# Substitutions in a nanobody directed at bacterial glutaredoxin 2

Target, bacterial glutaredoxin 2: MKILYFKNDTCSVCKAIFPKIGNIAKQYDVNLEVIDVVKNPEVAGQKLIFTVPTIVFLEKGIELKRFSRNFSILEVQDFIERYNKIMSK

Starting nanobody, numbered sequentially along its chain: DVQLQESGGGLVQAGGSLRLSCAASGSISSFTVMGWWRQAPGKEREFVARIIGRRITDLADSVKGRFTISIDSAENTLALQMNRLKPEDTAVYYCFAFNDDDYWGQGTQVTVSS

Computed backbone of the complex, before any changes:
Amino acid sequence: MKILYFKNDTCSVCKAIFPKIGNIAKQYDVNLEVIDVVKNPEVAGQKLIFTVPTIVFLEKGIELKRFSRNFSILEVQDFIERYNKIMSK
Amino acid sequence: DVQLQESGGGLVQAGGSLRLSCAASGSISSFTVMGWWRQAPGKEREFVARIIGRRITDLADSVKGRFTISIDSAENTLALQMNRLKPEDTAVYYCFAFNDDDYWGQGTQVTVSS
């Protein structure tokens, strides 16, 4: 599982969320890729990123879930735990 | 809401085959992950097979080469083809589906006699 985190440099919510997402990625041993939508408009366009921050979860290139607009870090953490439970062996 | 119903379980001799089906009450295309888990008496539930994004299959090492997972979008069903069955495959088999919520079937008994 991989996390894409879409942000820009003027987004105050992005700055507040970033350390929390970093901690979650470390806690659950999940690969985190940070994408600046201003520097990478083609990536943002291909993924249909209309707002920041946006969190996208991928499994082998397949989108599992995204969080944008009104979400909490607890919802993100809950999704990871649910997914890891069903992907366990 | 969505309900999953397994069918196709039963008694079979070792070396035989069974095909399990899982019917969904909602559109099966809405699930990001679907699959099968099993639980033998006195054991914890264990992973058997899953399909991710209707494309990527993953199978437990103990069933690779013997079991096949597939989706029939027209019948709105998930299938598990089980070949070369062993007594160790004896268990209750559960269908599962995952999206914003988790869904589990009631289970179907598979019994493999030696």

All structures and outcomes here were computed, with effects judged from interface scores rather than by experiment.

## 1. D58Q + D100E + D102L

The variant D58Q + D100E + D102L was far inferior to the starting design by the score. In the parent, the binder's Asp58 in CDR2 formed a salt bridge with target Lys89, while Asp100 and Asp102 in CDR3 paired with target Lys65 and Arg82, respectively. The variant could not be placed reliably on the target. Removing two negative charges and lengthening the side chain carrying another may have upset these pairings.

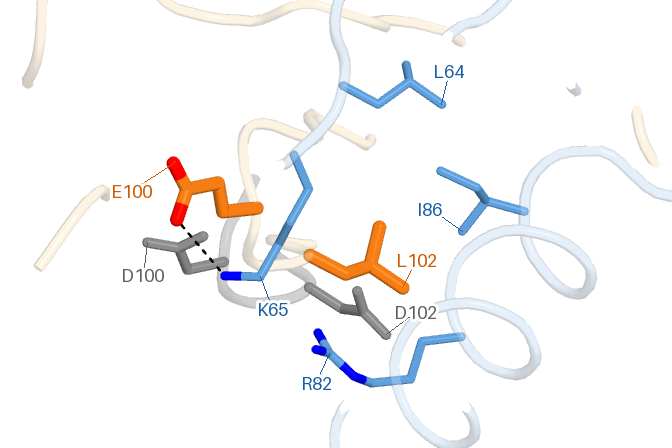
D100E and D102L near target Leu64, Lys65, Arg82 and Ile86, with old side chains in gray, new ones in orange and target residues in blue. Here and below, any dashes link polar atoms that lie close in one sampled model; a bond that most other predictions lack is treated as absent in the text.

## 2. G53R

G53R was predicted to stabilize the complex and became the parent. Gly53 in CDR2 had only grazed target Ile62. Arginine lay against that residue and hydrogen-bonded to the backbone of Glu63 and Leu64 in the same target strand, so its reach and hydrogen-bonding capacity probably explained the gain. Next door, the binder's Ile52 shifted its contact from target Glu59 to Met87.

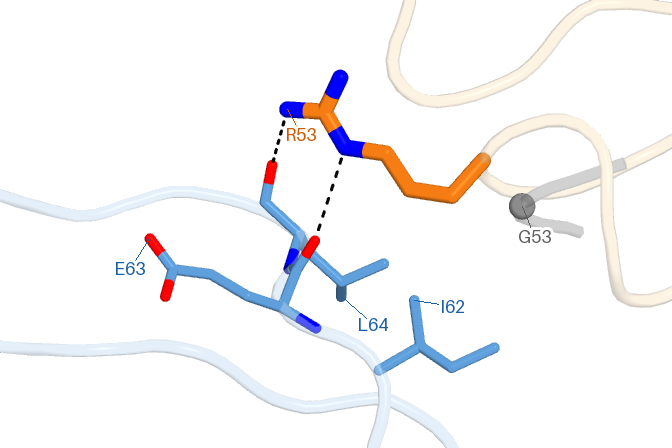
G53R beside target Ile62, Glu63 and Leu64.

## 3. D58E + D101A

With D58E + D101A, the score was essentially unchanged, and the parent was kept. The binder's Asp58 now made only marginal contact with target Lys89, and the longer glutamate formed a salt bridge with target Lys60, without evident benefit. Ala101 in CDR3 preserved the backbone hydrogen bond that Asp101 had made to target Arg82, an interaction that needs no particular side chain.

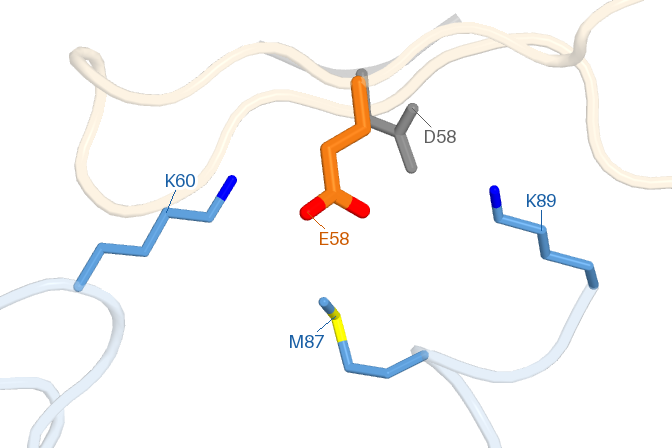
D58E with target Lys60, Met87 and Lys89.

## 4. F96V + D100Y + D102W

Combining F96V + D100Y + D102W in CDR3 gave a much poorer predicted binder. Phe96 had rested on target Ile86, which the smaller valine scarcely reached. Tyr100 hydrogen-bonded to target Asp78 and lay against Phe79 and Arg82, while Trp102 met target Lys85 and Ile86.

These contacts replaced the salt bridges of Asp100 and Asp102, although the binder's Asp101 picked up one with target Arg82. The added aromatic surface apparently did not make up for the lost charges and the reduced cover of Ile86.

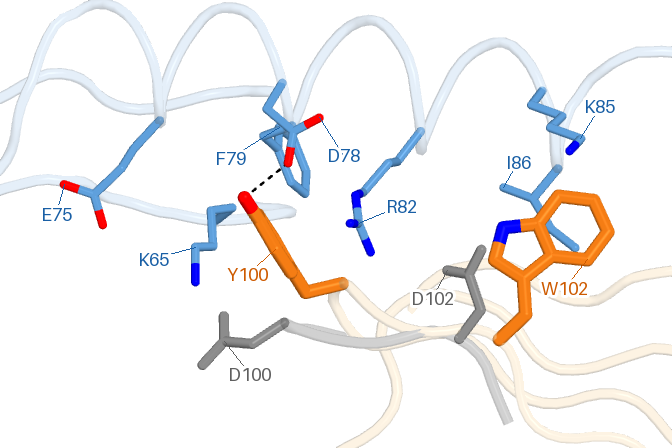
D100Y and D102W among target Lys65, Asp78, Phe79, Arg82, Lys85 and Ile86.

## 5. R55Q

R55Q left the predicted stability about where it was and was not adopted. Both arginine and glutamine at this CDR2 position leaned on target Ile62, suggesting that the contact used the side chain's hydrocarbon stem and did not need a positive charge.

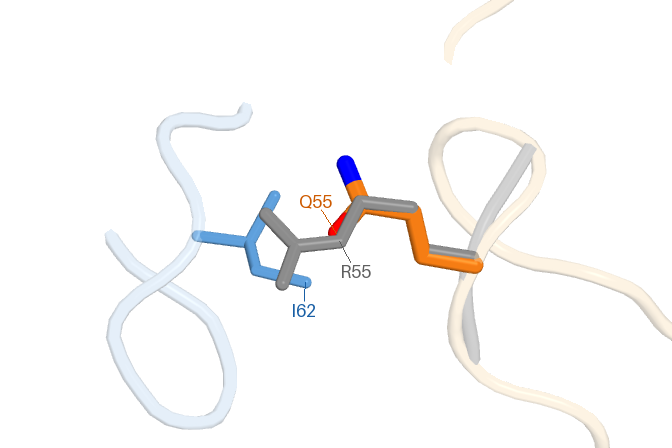
R55Q next to target Ile62.

## 6. R50I + F98D + D102E

R50I + F98D + D102E was predicted to destabilize the complex severely. Arg50 in CDR2 had contacted target Met87 and hydrogen-bonded to the backbone of Ile86 and Ser88. Phe98 in CDR3 had sat against Phe79, Arg82, Tyr83 and Ile86 of a target helix, and Asp102 had paired with Arg82.

No dependable binding geometry emerged. Placing a carboxylate on that largely hydrophobic patch was a plausible cause, though this variant did not isolate it.

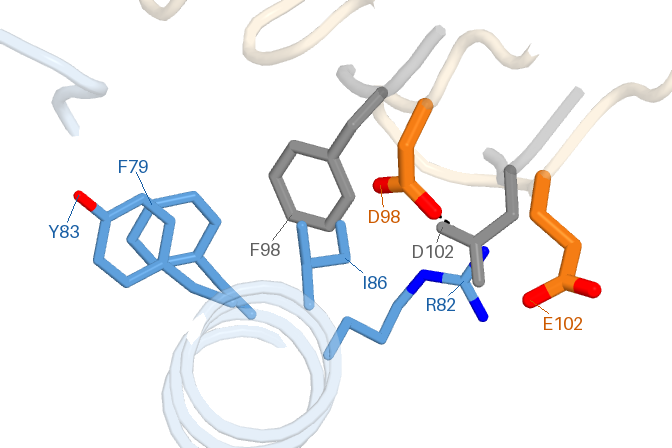
F98D and D102E by target Phe79, Arg82, Tyr83 and Ile86.

## 7. F98H + D100S

The pair F98H + D100S scored far below the parent. Again the binder's position was too uncertain to assign new contacts. Histidine offered the target helix a smaller, more polar ring than Phe98, and serine could not reproduce the salt bridge from Asp100 to target Lys65. Either loss could have contributed.

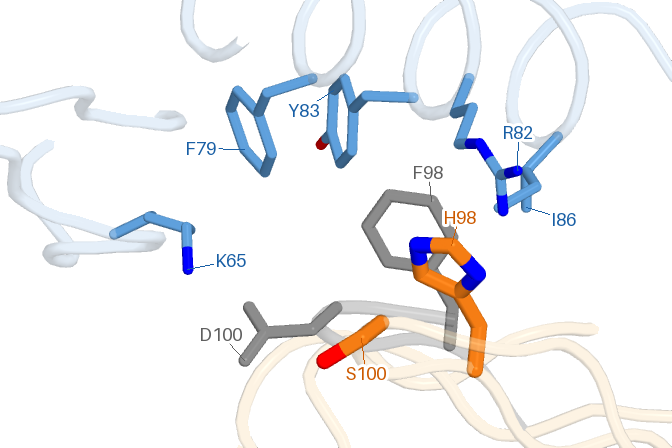
F98H and D100S with target Lys65, Phe79, Arg82, Tyr83 and Ile86.

## 8. T32G + R50L + F96L

T32G + R50L + F96L yielded a poorer predicted binder. Thr32 in CDR1 had both touched target Leu64 and hydrogen-bonded to its backbone, whereas glycine only brushed it. Leu50 met target Met87 and Lys89 but lacked the arginine's hydrogen bonds, and Leu96 stayed on target Ile86. A looser hold on the target strand may have mattered, but the effects could not be separated.

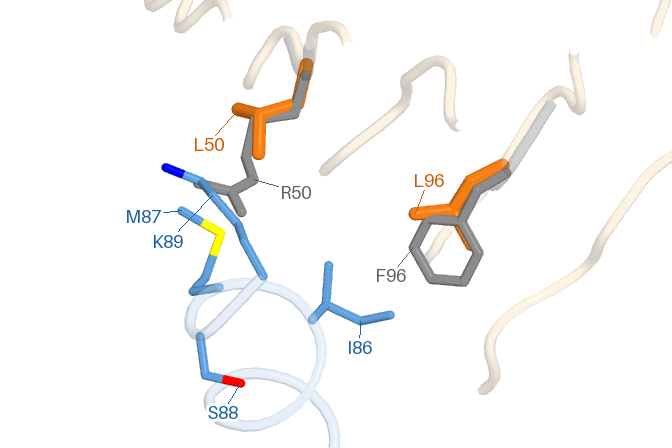
R50L and F96L near target Ile86, Met87, Ser88 and Lys89.

## 9. F98L

On its own, F98L was far inferior by the score. Leucine retained contact with target Arg82, Tyr83 and Ile86 but no longer reached Phe79. The binder's Arg53 also lost its hydrogen bond to target Glu63, and Asn99 and Asp101 lost their backbone bonds to Arg82, though Asp101 gained a salt bridge there. Hydrophobicity alone thus seemed insufficient at position 98, where the broad, flat phenyl ring probably helped seat the loop.

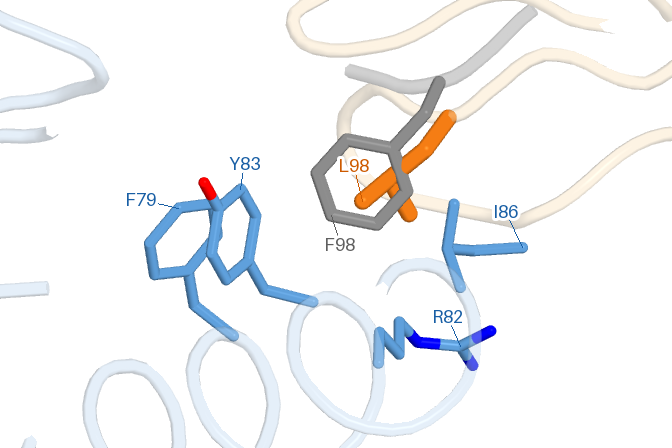
F98L against target Phe79, Arg82, Tyr83 and Ile86.

## 10. T32I + R55Q

T32I + R55Q was superior by the score, and both substitutions were carried forward. Ile32 gave up threonine's hydrogen bond but extended its contacts from target Leu64 to Lys65 and Phe79, spanning strand and helix. Gln55 stayed on target Ile62, and the binder's Arg53 now also lay against Leu64. Since R55Q alone had been neutral, the larger hydrophobic side chain at position 32 was the likely source of the gain.

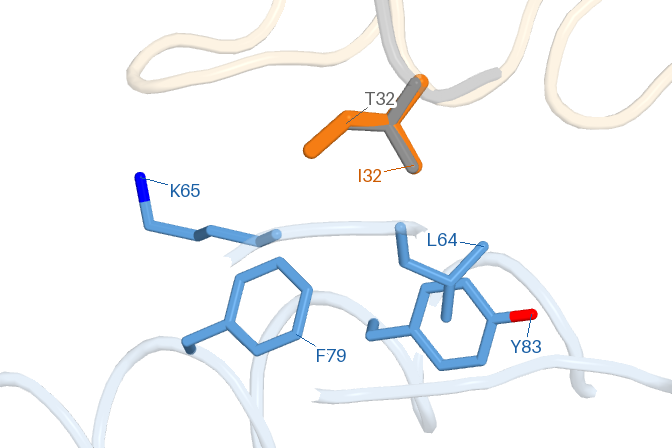
T32I among target Leu64, Lys65, Phe79 and Tyr83.

## 11. V33L + Q55Y + D100Y

The substitutions V33L + Q55Y + D100Y were predicted to destabilize the complex greatly. Val33 in CDR1 had contacted target Tyr83 and Ile86, but leucine kept only Ile86. Tyr55, like the glutamine before it, rested on target Ile62.

As in variant 4, Tyr100 hydrogen-bonded to target Asp78 at the expense of the salt bridge with Lys65. The binder's Ile32 also lost Lys65, and Asp101 replaced Asp102 as the partner of target Arg82. The recurrence suggested that tyrosine was a poor exchange for Asp100, although it was never tested alone.

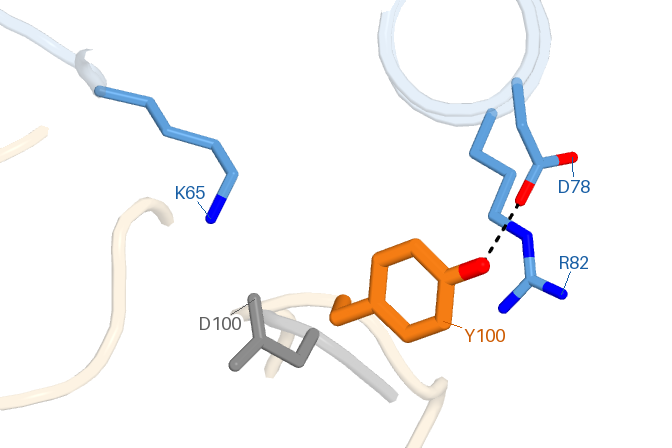
D100Y with target Lys65, Asp78 and Arg82.

## 12. R53I + N99R + D100N

R53I + N99R + D100N proved inferior to the parent by the score. Ile53 retained target Ile62 but could not hydrogen-bond to the strand as arginine had. In CDR3, Asn99 had skimmed target Arg82, and Arg99 found no consistent partner. Neutral Asn100 lost both the salt bridge to target Lys65 and the backbone bond to Arg82. Weaker polar anchoring in both loops was a reasonable explanation.

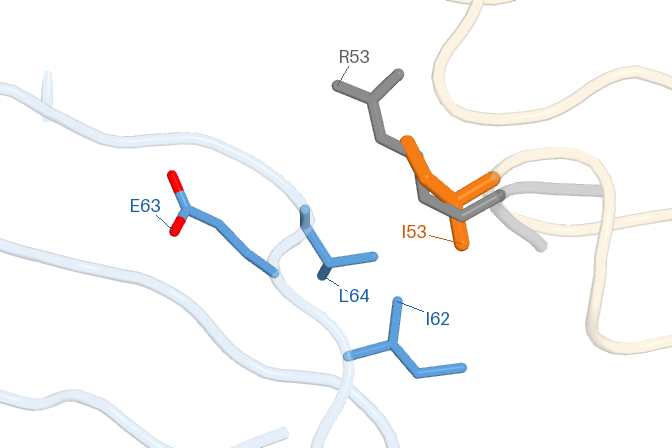
R53I beside target Ile62, Glu63 and Leu64.

## 13. R53T + D58I

Introducing R53T + D58I produced a poorer predicted binder. Thr53 still touched target Ile62 and Leu64 but made neither of arginine's hydrogen bonds to the strand backbone. Asp58 had no persistent contact in this parent, and Ile58 only grazed target Met87. The missing hydrogen bonds therefore seemed the likelier cause.

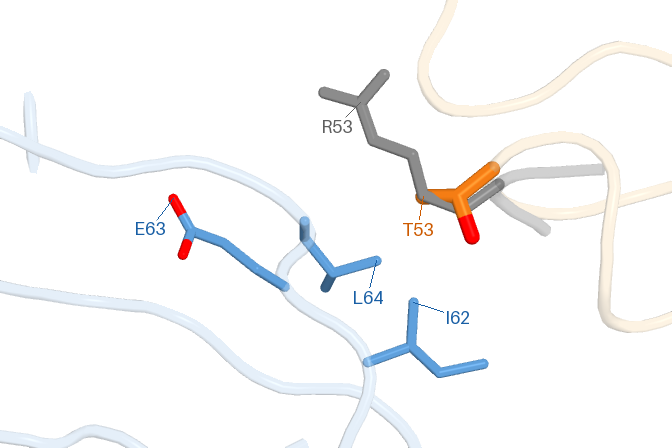
R53T alongside target Ile62, Glu63 and Leu64.

## 14. R53H + D58K + D102Y

For R53H + D58K + D102Y, the score was far inferior to the parent's. The complex could not be modelled with confidence, so any explanation was tentative. Histidine lacked the reach of Arg53 toward the target strand, and tyrosine removed the charge with which Asp102 had engaged target Arg82. Lys58 also brought a positive charge near target Lys60 and Lys89.

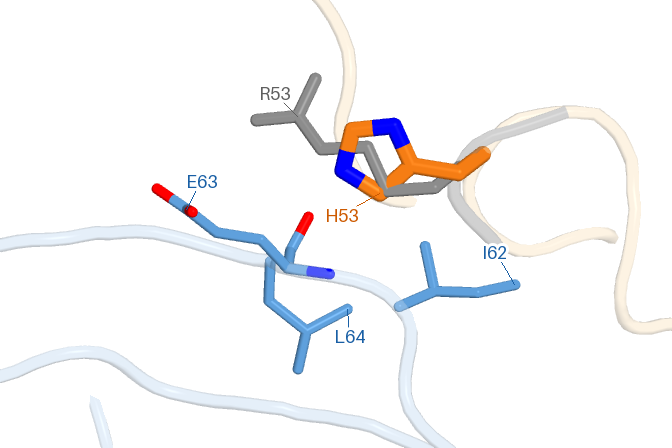
R53H near target Ile62, Glu63 and Leu64.

## 15. R50V + D101G + D102E

R50V + D101G + D102E made a better predicted binder, which became the parent. Val50 surrendered arginine's hydrogen bonds to target Ile86 and Ser88 and only lightly touched Met87 and Lys89. Gly101, like Asp101, hardly engaged target Arg82, while Glu102 preserved the salt bridge to it. The binder's Val33 lost contact with target Ile86.

These contacts did not explain the gain, and no single substitution could be credited. They did indicate that Arg50 was dispensable in this combination.

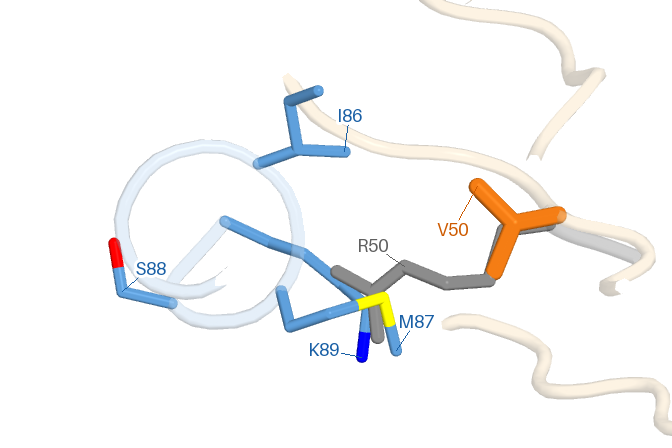
R50V by target Ile86, Met87, Ser88 and Lys89.

## 16. F96G

F96G was predicted to destabilize the complex strongly and was discarded. Glycine lost the contact of Phe96 with target Ile86, which the binder's Val33 and framework Trp37 now touched instead. Meanwhile, the binder's Phe98 came away from target Phe79, Arg82 and Tyr83. Phe96 therefore appeared both to cover Ile86 and to help hold CDR3 in position.

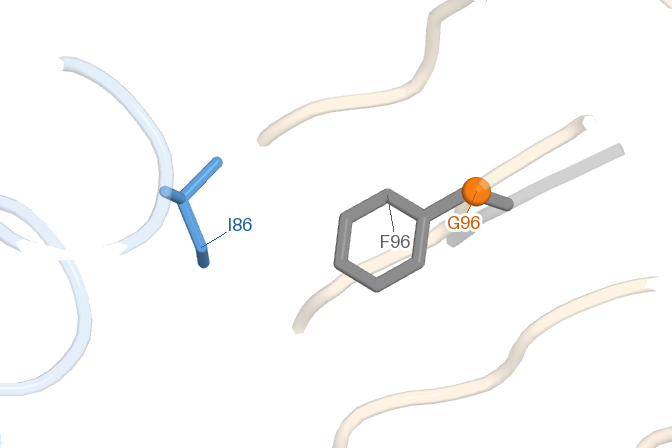
F96G next to target Ile86.

## The resulting design and the target's preferences

The best design was variant 15, which carried T32I + R50V + G53R + R55Q + D101G + D102E. It was far superior to the starting nanobody by the score, and its interface was predicted with confidence.

Final sequence: DVQLQESGGGLVQAGGSLRLSCAASGSISSFIVMGWWRQAPGKEREFVAVIIRRQITDLADSVKGRFTISIDSAENTLALQMNRLKPEDTAVYYCFAFNDGEYWGQGTQVTVSS

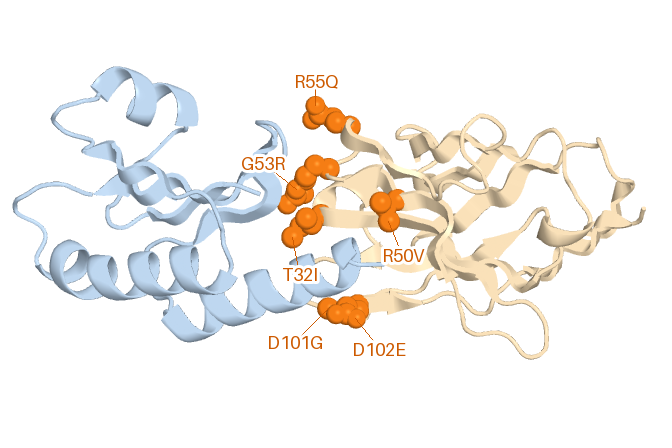
The final complex, with the target in pale blue, the binder in pale orange and side chains that differ from the start as orange spheres.

The predictions favor phenylalanine at binder positions 96 and 98, covering the target helix at Phe79, Arg82, Tyr83 and Ile86. Along the target strand, they favor a long hydrogen-bond donor, Arg53, for the backbone of Glu63 and Leu64, and a hydrophobic Ile32 reaching from Leu64 across to Phe79. They also favor acidic side chains facing target Lys65 and Arg82: aspartate at binder position 100, and aspartate or glutamate at 102. The evidence for these acids is less direct, since neither was changed alone.

Binder positions 55 and 101 appear more tolerant, and position 50 accepted valine in combination. The binder's Asp58 paired with target Lys89 in the final model, but that contact came and went between designs. The changes to avoid, by these predictions, are smaller or polar replacements for either phenylalanine, shorter side chains at position 53, and exchanging the acids at 100 and 102 for neutral residues, even aromatic ones that make new contacts.